Designing a minibinder against a Sphingomonas MerR-type protein

The target is an HTH MerR-type domain-containing protein from Sphingomonas, possibly just one domain of it. The site combines helical surface, a strand and nearby loops.

Target sequence: MSKLDTMKNLRAGVIYGAARIAPTTARTWGLELGETRVGGYPRYSVADAVALVIMSELTHGMSMAAAPARIIVNSLRPLLPELIEKVVVEQESTGKWRWEGGPFAIVTGSPGKSGSRPPSTWLKVVDGNDVGSIIADRNAGLTPLILSLQRLINQGIYRLERVLAGELGAYEDDAGA

Starting binder, 63 residues: METIEIKEKDFNKKVQELIKEHADDEEFEVLFILDTGQRIYYIYKRDKKGIQIKIVESKSSLN

Predicted starting complex, target first:
């Protein structure tokens, strides 16, 4: 049984607790969460929780401004359900853990553009063996951002487990529950 | 290339639907026009090396 099967219909307080961020702060980020209603109460997916964790790590862990961080997170969000399943199921089925393995996200802006209004965001999701060639590419620019999606997803899952186990505090959402 | 007018809240779901409809070594490109006025030029490609996404966003080019 996958641990993902036990992480459905998450309460808002759980996902904000996993992200270690208050709901009022998260609302300033402008992320659209994929909220579902169960018995009139908002419920969220693991992908929503992981999106919040990534946003929190970009803004608080890396001191990135919310606007550029939001672009990165929104670029990843359509992929998160697939990536989360791949990371978790592979680990549970093979029992192996590889710090150098993928997936990685490599994020670049448009080459030659001023920093005041970037025209584009390139996101590539690749295995670790391909990271070197991508960052060496002329189009990667001088300062590509590299995210270990494996580590970010695993951190999000770990924090969710701790919140659900009562080992990490949840936050109350606006609707209370 | 396809143009899709969509609500911002439905954008990620629509992208997920498009991704599911495309096989390996396929790509799609779509111009999304969100109800917020934002225009998102979205290029997606999946192959055995991975997934590539290019996003060009512009709120100041609503015209």
């Amino acid at each position: 049984m996958s641990k993902l099967d036990t992480m459905k219909n998450l309460r808002a307080g759980v996902i904000y607790g996993a992200a270690r961020i208050a709901p009022t702060t998260a609302r300033t980020w402008g992320l659209e969460l994929g909220e579902t209603r169960v018995g009139g109460y908002p419920r969220y997916s693991v992908a929503d929780a992981v999106a919040l964790v990534i946003m929190s790590e970009l803004t608080h862990g890396m001191s990135m401004a919310a606007a550029p961080a939001r672009i990165i997170v929104n670029s990843l969000r359509p992929l998160l359900p697939e990536l989360i399943e791949k990371v978790v199921v592979e680990q549970e089925s093979t029992g192996k853990w590889r710090w150098e393995g993928g997936p990685f996200a490599i994020v670049t802006g448009s080459p030659g553009k001023s920093g005041s209004r970037p025209p584009s965001t390139w996101l590539k999701v690749v295995d670790g063996n391909d990271v070197g060639s991508i960052i060496a590419d002329r189009n990667a620019g001088l300062t590509p951002l590299i995210l270990s999606l494996q580590r970010l997803i695993n951190q999000g899952i770990y924090r969710l487990e701790r919140v659900l186990a009562g080992e990490l505090g949840a936050y109350e959402d606006d609707a209370g529950a | 290339m396809e143009t899709i007018e969509i609500k911002e809240k439905d954008f990620n779901k629509k992208v997920q639907e498009l991704i599911k409809e495309h096989a390996d070594d396929e790509e799609f490109e779509v111009l999304f026009i969100l109800d917020t006025g934002q225009r998102i030029y979205y290029i997606y490609k999946r192959d055995k090396k991975g997934i590539q996404i290019k996003i060009v966003e512009s709120k100041s080019s609503l015209n």

All structures and outcomes here are computed, with no binding measurements behind them. Each trial alters the current lead, initially the starting binder. Every substitution is in the binder.

Trial 1. What do I43T in strand 2 and K54R in strand 3 do? Neither original residue has known contacts, since the starting binder cannot be placed reliably. Result: The pair is predicted to be harmless but brings no gain. Placement stays uncertain, and the lead is unchanged.

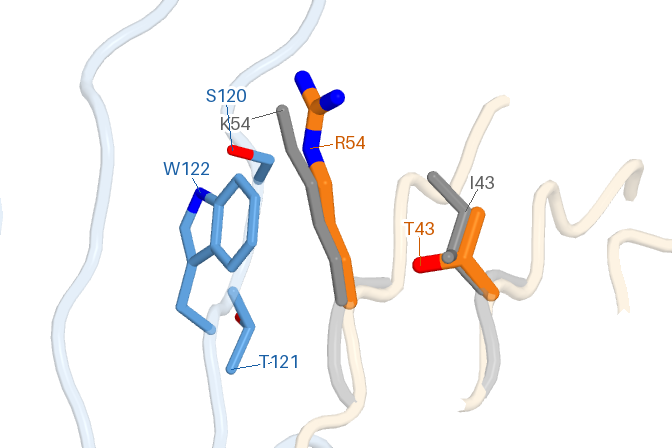
I43T and K54R near target S120, T121 and W122, with old side chains gray, new ones orange and target residues blue. Here and below, any dashes link polar atoms that lie close in one sampled model; a bond that most other predictions lack is treated as absent in the text.

Trial 2. How do Y42R in strand 2 and I55V in strand 3 fare, again with no known contacts to start from? Result: The design ranks worse and is dropped. It has no dependable pose from which to read a reason.

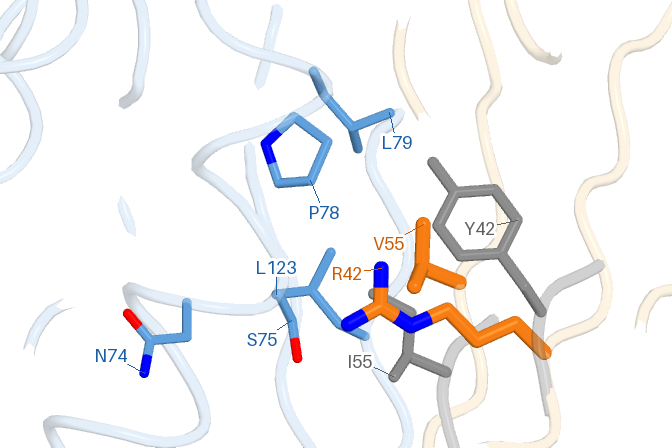
Y42R and I55V near target N74, S75 and L123, with the old binder overlaid on the new pose.

Trial 3. What if Y42R accompanies E8K, a charge reversal in helix 1 of the still unplaced binder? Result: The calculation disfavors the pair, which is discarded. The binding mode remains unresolved.

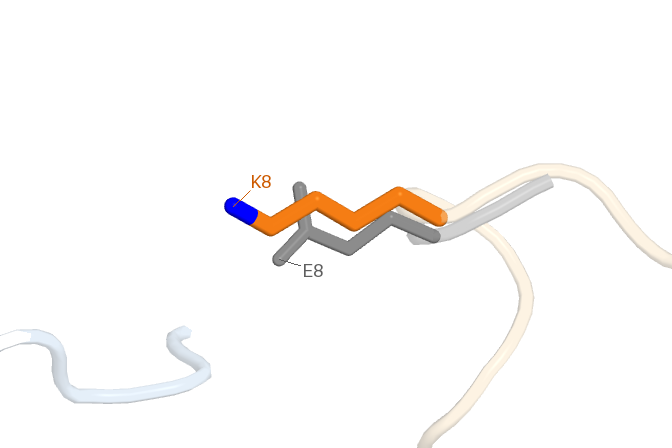
E8K, with the old binder overlaid on the new pose and no target residue near enough to draw.

Trial 4. And Y42R with K54R, neither position having an established partner? Result: This ranks worse, still lacks a reliable pose and is dropped. Y42R is common to trials 2 to 4, making it a suspect in this background, though it is never tested alone.

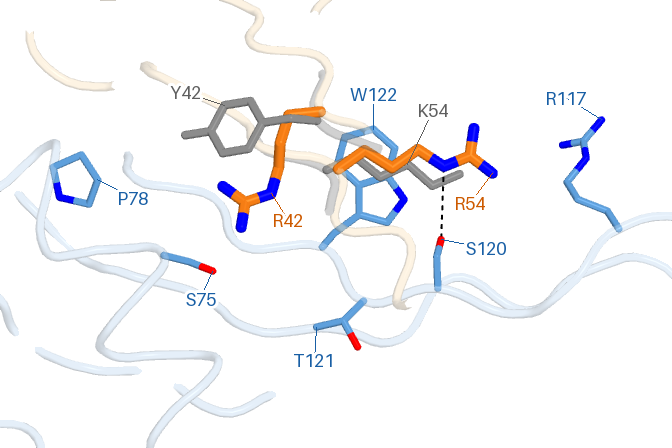
Y42R and K54R near target S75, P78 and W122.

Trial 5. What about L34D, Y44F and Q52E, one in each strand of the unplaced binder? Result: The design ranks far better and becomes the current lead. A credible pose appears, with strand 3 paired against the target's strand. E52 lies against target W122 and K124, F44 grazes target S75, and D34 makes no consistent contact. An acid beside the lysine plausibly helps, but no single substitution can be credited.

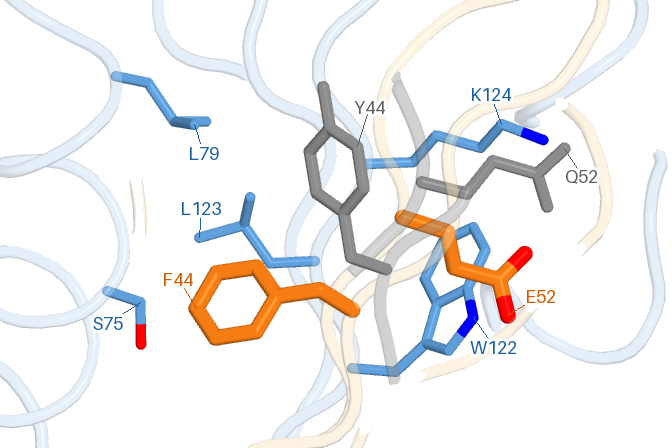
Q52E and Y44F near target S75, W122 and K124.

Trial 6. What follows from Q38M and S58I? Q38 in strand 2 has no regular partner, and the loop residue S58 only brushes target P118. Result: The pair is predicted to be very harmful and is rejected. The pose becomes unreliable, which such marginal contacts do not explain.

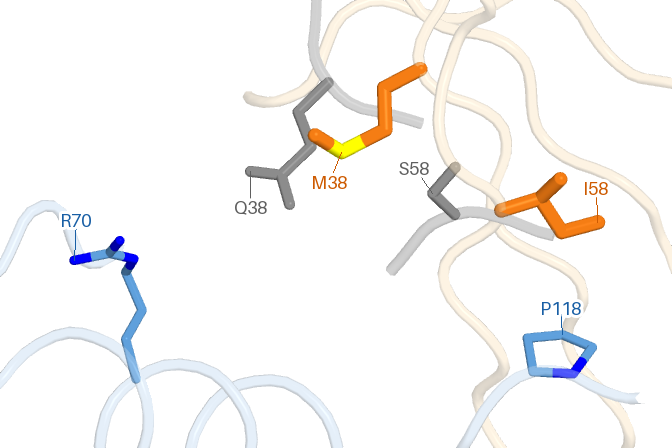
Q38M and S58I near target R70 and P118.

Trial 7. How do Q16L and Y42F compare with the lead? Q16 in helix 1 rests on target P78 and hydrogen-bonds to its backbone, while Y42 rests on target S75. Result: They rank far worse and are dropped. L16 touches target E82 instead, and F42 meets target N74 and S75. Binder N12 and F32 lose hold of target E32. Leucine's side chain cannot make glutamine's hydrogen bond, which may unsettle the helix, though Y42F could contribute.

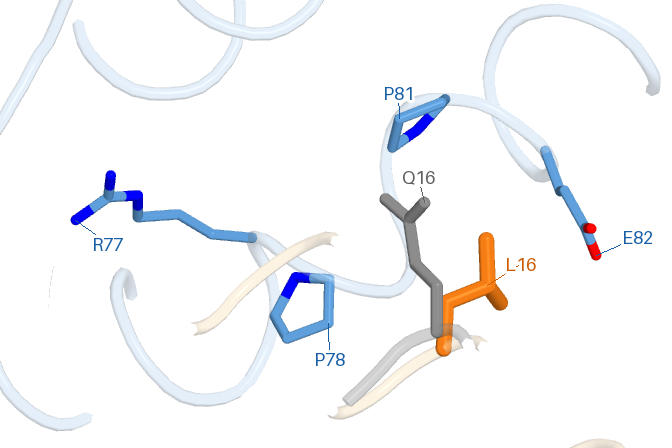
Q16L near target R77, P78 and E82.

Trial 8. What happens with I53S, I55V and V56R in strand 3? I53 contacts target S75 and L123, I55 target I71 and T121, and V56 target P118. Result: The calculation strongly disfavors the set, so the lead stays. Backbone bonds to target L123 and T121 survive, but S53 and R56 lose their packing, and V55 packs only against target I71. Strand pairing probably needs nonpolar side chains to support it.

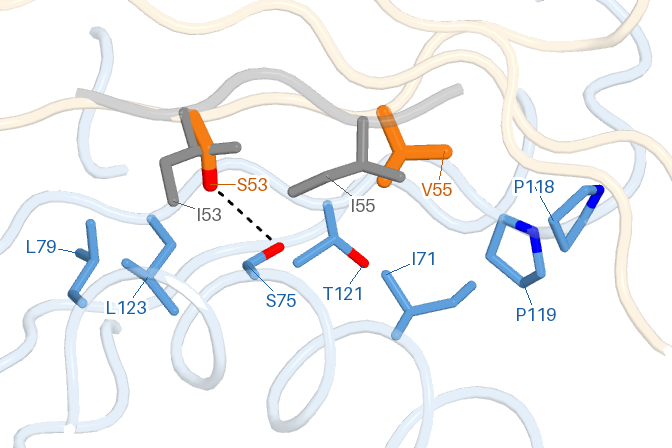
I53S and I55V near target I71, S75, T121 and L123.

Trial 9. What is the effect of F11W, F32Y and S58E? F11 in helix 1 touches target P78, F32 in strand 1 touches target E32, and S58 skims target P118. Result: The design ranks worse and is set aside. W11 keeps its proline contact, both new rings hydrogen-bond to target N74, and E58 has no steady partner. Binder N12 loses its bond to the backbone of target E32, and binder K20 and D47 lose salt bridges to target E82 and K124. These losses may outweigh the gains.

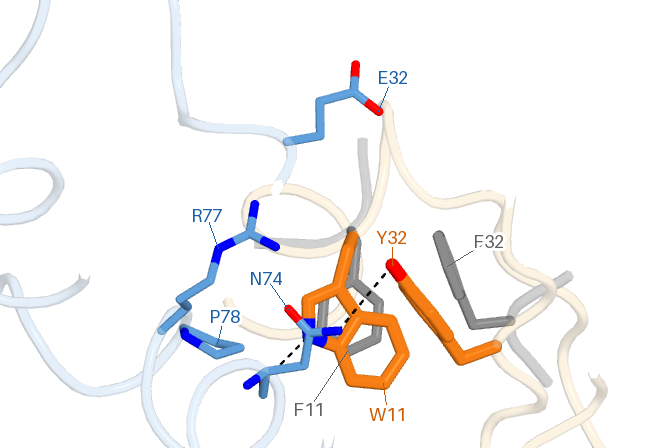
F11W and F32Y near target E32, N74 and P78.

Trial 10. How does E8K work with I55V? E8 sits against the like-charged target E32, and I55 against target I71 and T121. Result: The ranking hardly moves, and the lead is retained. K8 meets target E32 without the repulsion, while V55 keeps target I71 and its backbone bond. Binder F11, N12 and K20 lose contacts, perhaps offsetting the better charge match.

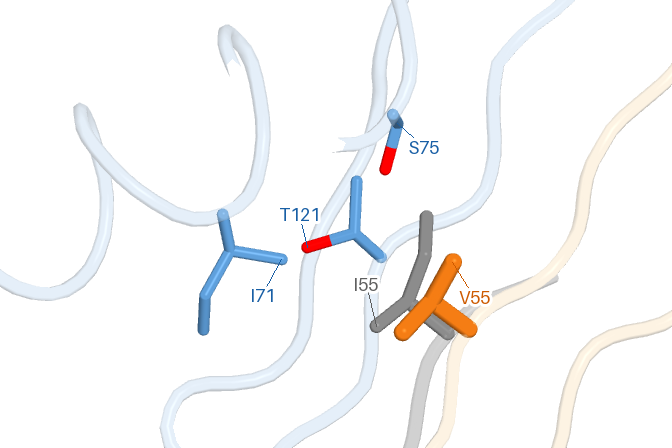
I55V near target I71, S75 and T121.

Trial 11. What do G50N, I53M and S58F bring? G50 in strand 3 lightly touches target K124 and V125, I53 lies on target S75 and L123, and S58 grazes target P118. Result: They are predicted to be very harmful and are not kept. N50 hydrogen-bonds to target D127 and D130, M53 additionally reaches target L79, and F58 finds no lasting partner. The salt bridges of binder K20 and D47 vanish, as does binder K49's contact with target D130. Replacing glycine may strain the adjoining turn, but its role is not isolated.

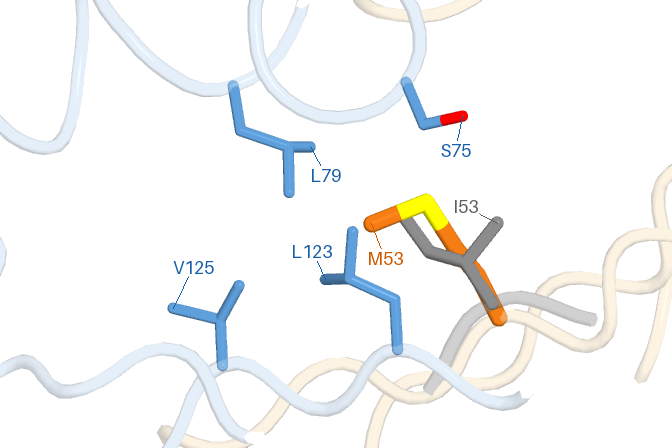
I53M near target S75, L79 and L123.

Trial 12. What if K54R joins I55V? K54 lies on target W122, and I55 on target I71 and T121. Result: The calculation favors the pair, which becomes the current lead. R54 stays on the tryptophan, and V55 keeps target I71 and the backbone bond to target T121. Arginine's flat, charged end may suit the aromatic ring, although the contacts show no clear gain.

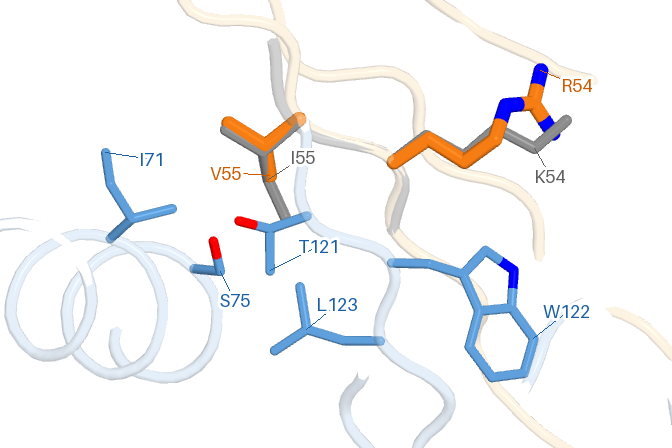
K54R and I55V near target I71, T121 and W122.

Trial 13. How does strand 3 respond to I51P and E52Y? I51 touches target L79 and bonds to the backbone of target V125. E52 now hydrogen-bonds to target W122 and forms a salt bridge with target K124. Result: The design ranks far worse, loses its reliable pose and is discarded. Proline lacks the backbone NH used in strand pairing, and tyrosine lacks the charge, so either could be responsible.

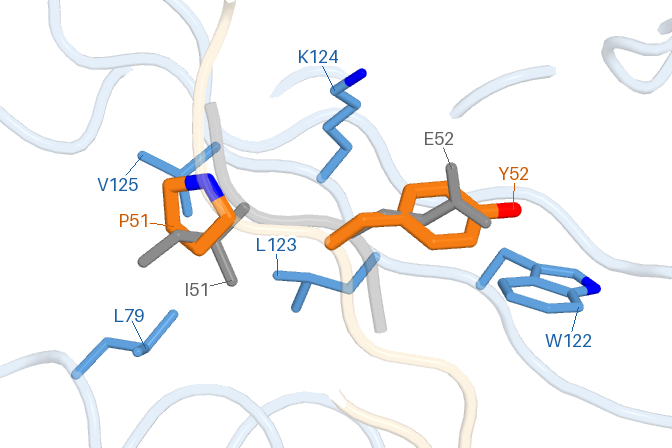
I51P and E52Y near target L79, W122, K124 and V125.

Trial 14. What comes of V15W and I53V? V15 in helix 1 sits on target P78, and I53 on target S75 and L123. Result: The pair is strongly disfavored by the calculation and dropped. The binder can no longer be placed with confidence. Tryptophan may crowd the proline, or valine may underfill the space at 53.

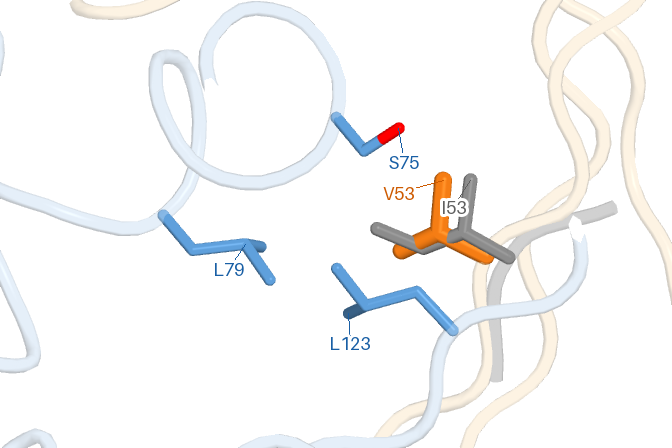
I53V near target S75, L79 and L123.

Trial 15. How does E8K fare with F32A? Binder E8 is near the like charge of target E32, which binder F32 also touches. Result: The substitutions are predicted to be helpful and enter the lead. K8 settles against target E32, while A32 makes no regular contact. Relief of repulsion is plausible, but E8K brought no net gain in trial 10, so removing the ring or having R54 may matter too.

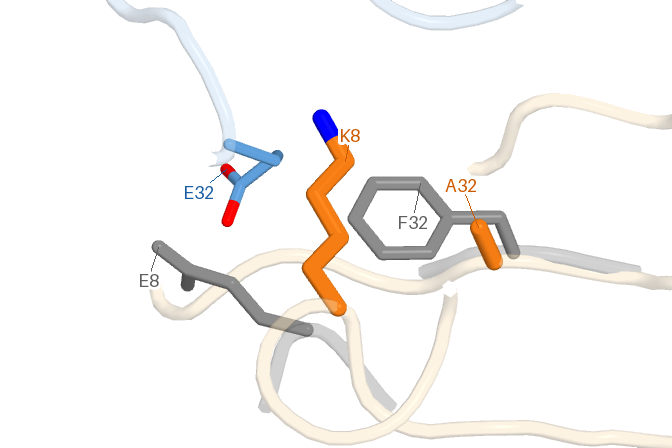
E8K and F32A near target E32.

Trial 16. What does Y42R do in this lead, alongside S60E? Y42 rests on target S75, and the loop residue S60 has no consistent contact. Result: The design ranks about level and is not adopted. R42 hydrogen-bonds to target S75 and touches target N74, while E60 remains unengaged. Arginine seems an adequate stand-in here, unlike in the starting binder.

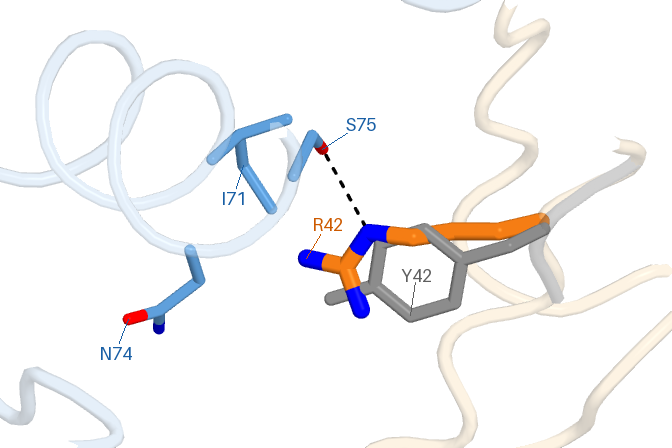
Y42R near target I71, N74 and S75.

Trial 17. What about Y42R with I6V? Y42 contacts target S75, while I6, in a loop, has no steady partner. Result: The pair is predicted to be harmless, and the lead stands. R42 again touches and hydrogen-bonds to target S75, V6 stays unengaged, and binder K20's salt bridge disappears. The added bond yields no evident advantage.

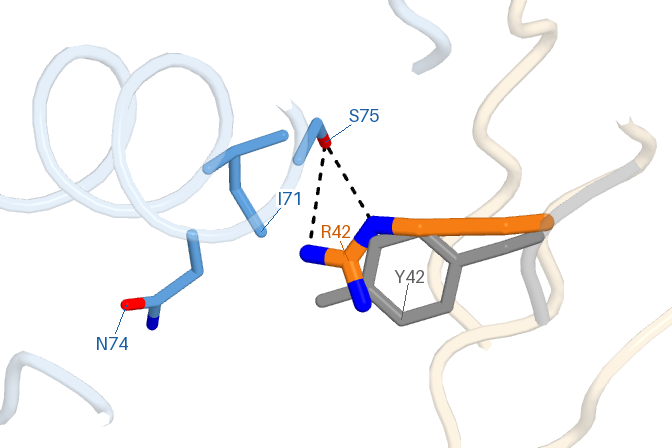
Y42R beside target I71, N74 and S75.

Trial 18. What changes with I19L and I43T? I19 in helix 1 just reaches target L79, and I43 has no regular target contact. Result: The design ranks better and becomes the lead. L19 still only grazes target L79, T43 stays out of contact, and binder K20's salt bridge is lost. The contacts do not explain the gain, which might arise within the binder's fold.

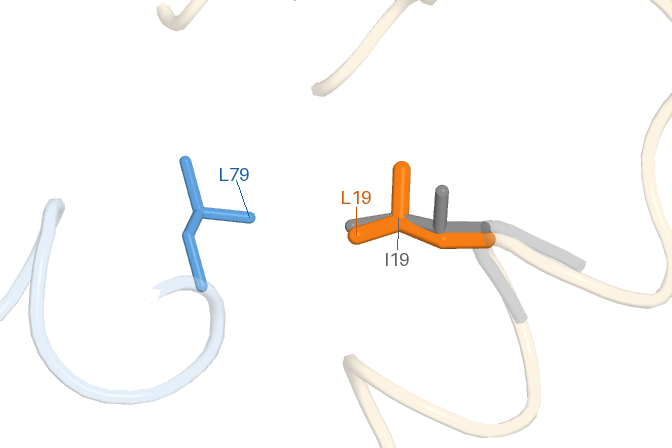
I19L near target L79.

The best design carries E8K, I19L, F32A, L34D, I43T, Y44F, Q52E, K54R and I55V. It ranks far better than the start and has a confidently predicted interface.

Final sequence: METIEIKKKDFNKKVQELLKEHADDEEFEVLAIDDTGQRIYYTFKRDKKGIEIRVVESKSSLN

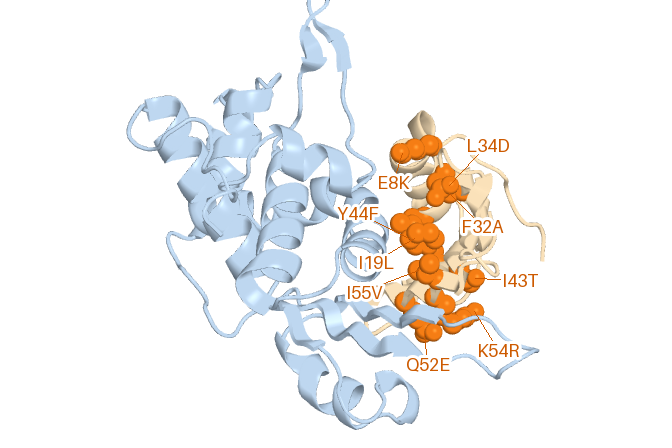
The final complex, with the target pale blue, the binder pale orange and side chains that differ from the start as orange spheres.

What does this target want? The predictions favor a binder strand whose residues 51, 53 and 55 pair with the backbone of target V125, L123 and T121. Branched nonpolar side chains suit these positions: I51 against target L79, I53 against target S75 and L123, and V55 against target I71. Between them, acidic E52 complements target K124, as does nearby D47, and R54 lies on target W122. Binder V56 covers target P118, and binder K49 reaches target D130 and S133.

On helix 1, the favored designs surround target P78 with F11, a small V15 and a hydrogen-bonding Q16. Binder N12 bonds to the backbone of target E32, with positive K8 alongside. Position 42 accepts tyrosine or arginine against target S75 once the pose is established, and the salt bridge to target E82 appears dispensable.

The predictions argue against proline in the pairing strand, losing the acid at 52, replacing G50, I53 or Q16, and tryptophan at 11 or 15. Designs that alter S58 also rank worse. Each warning comes from combined substitutions, so individual blame remains uncertain.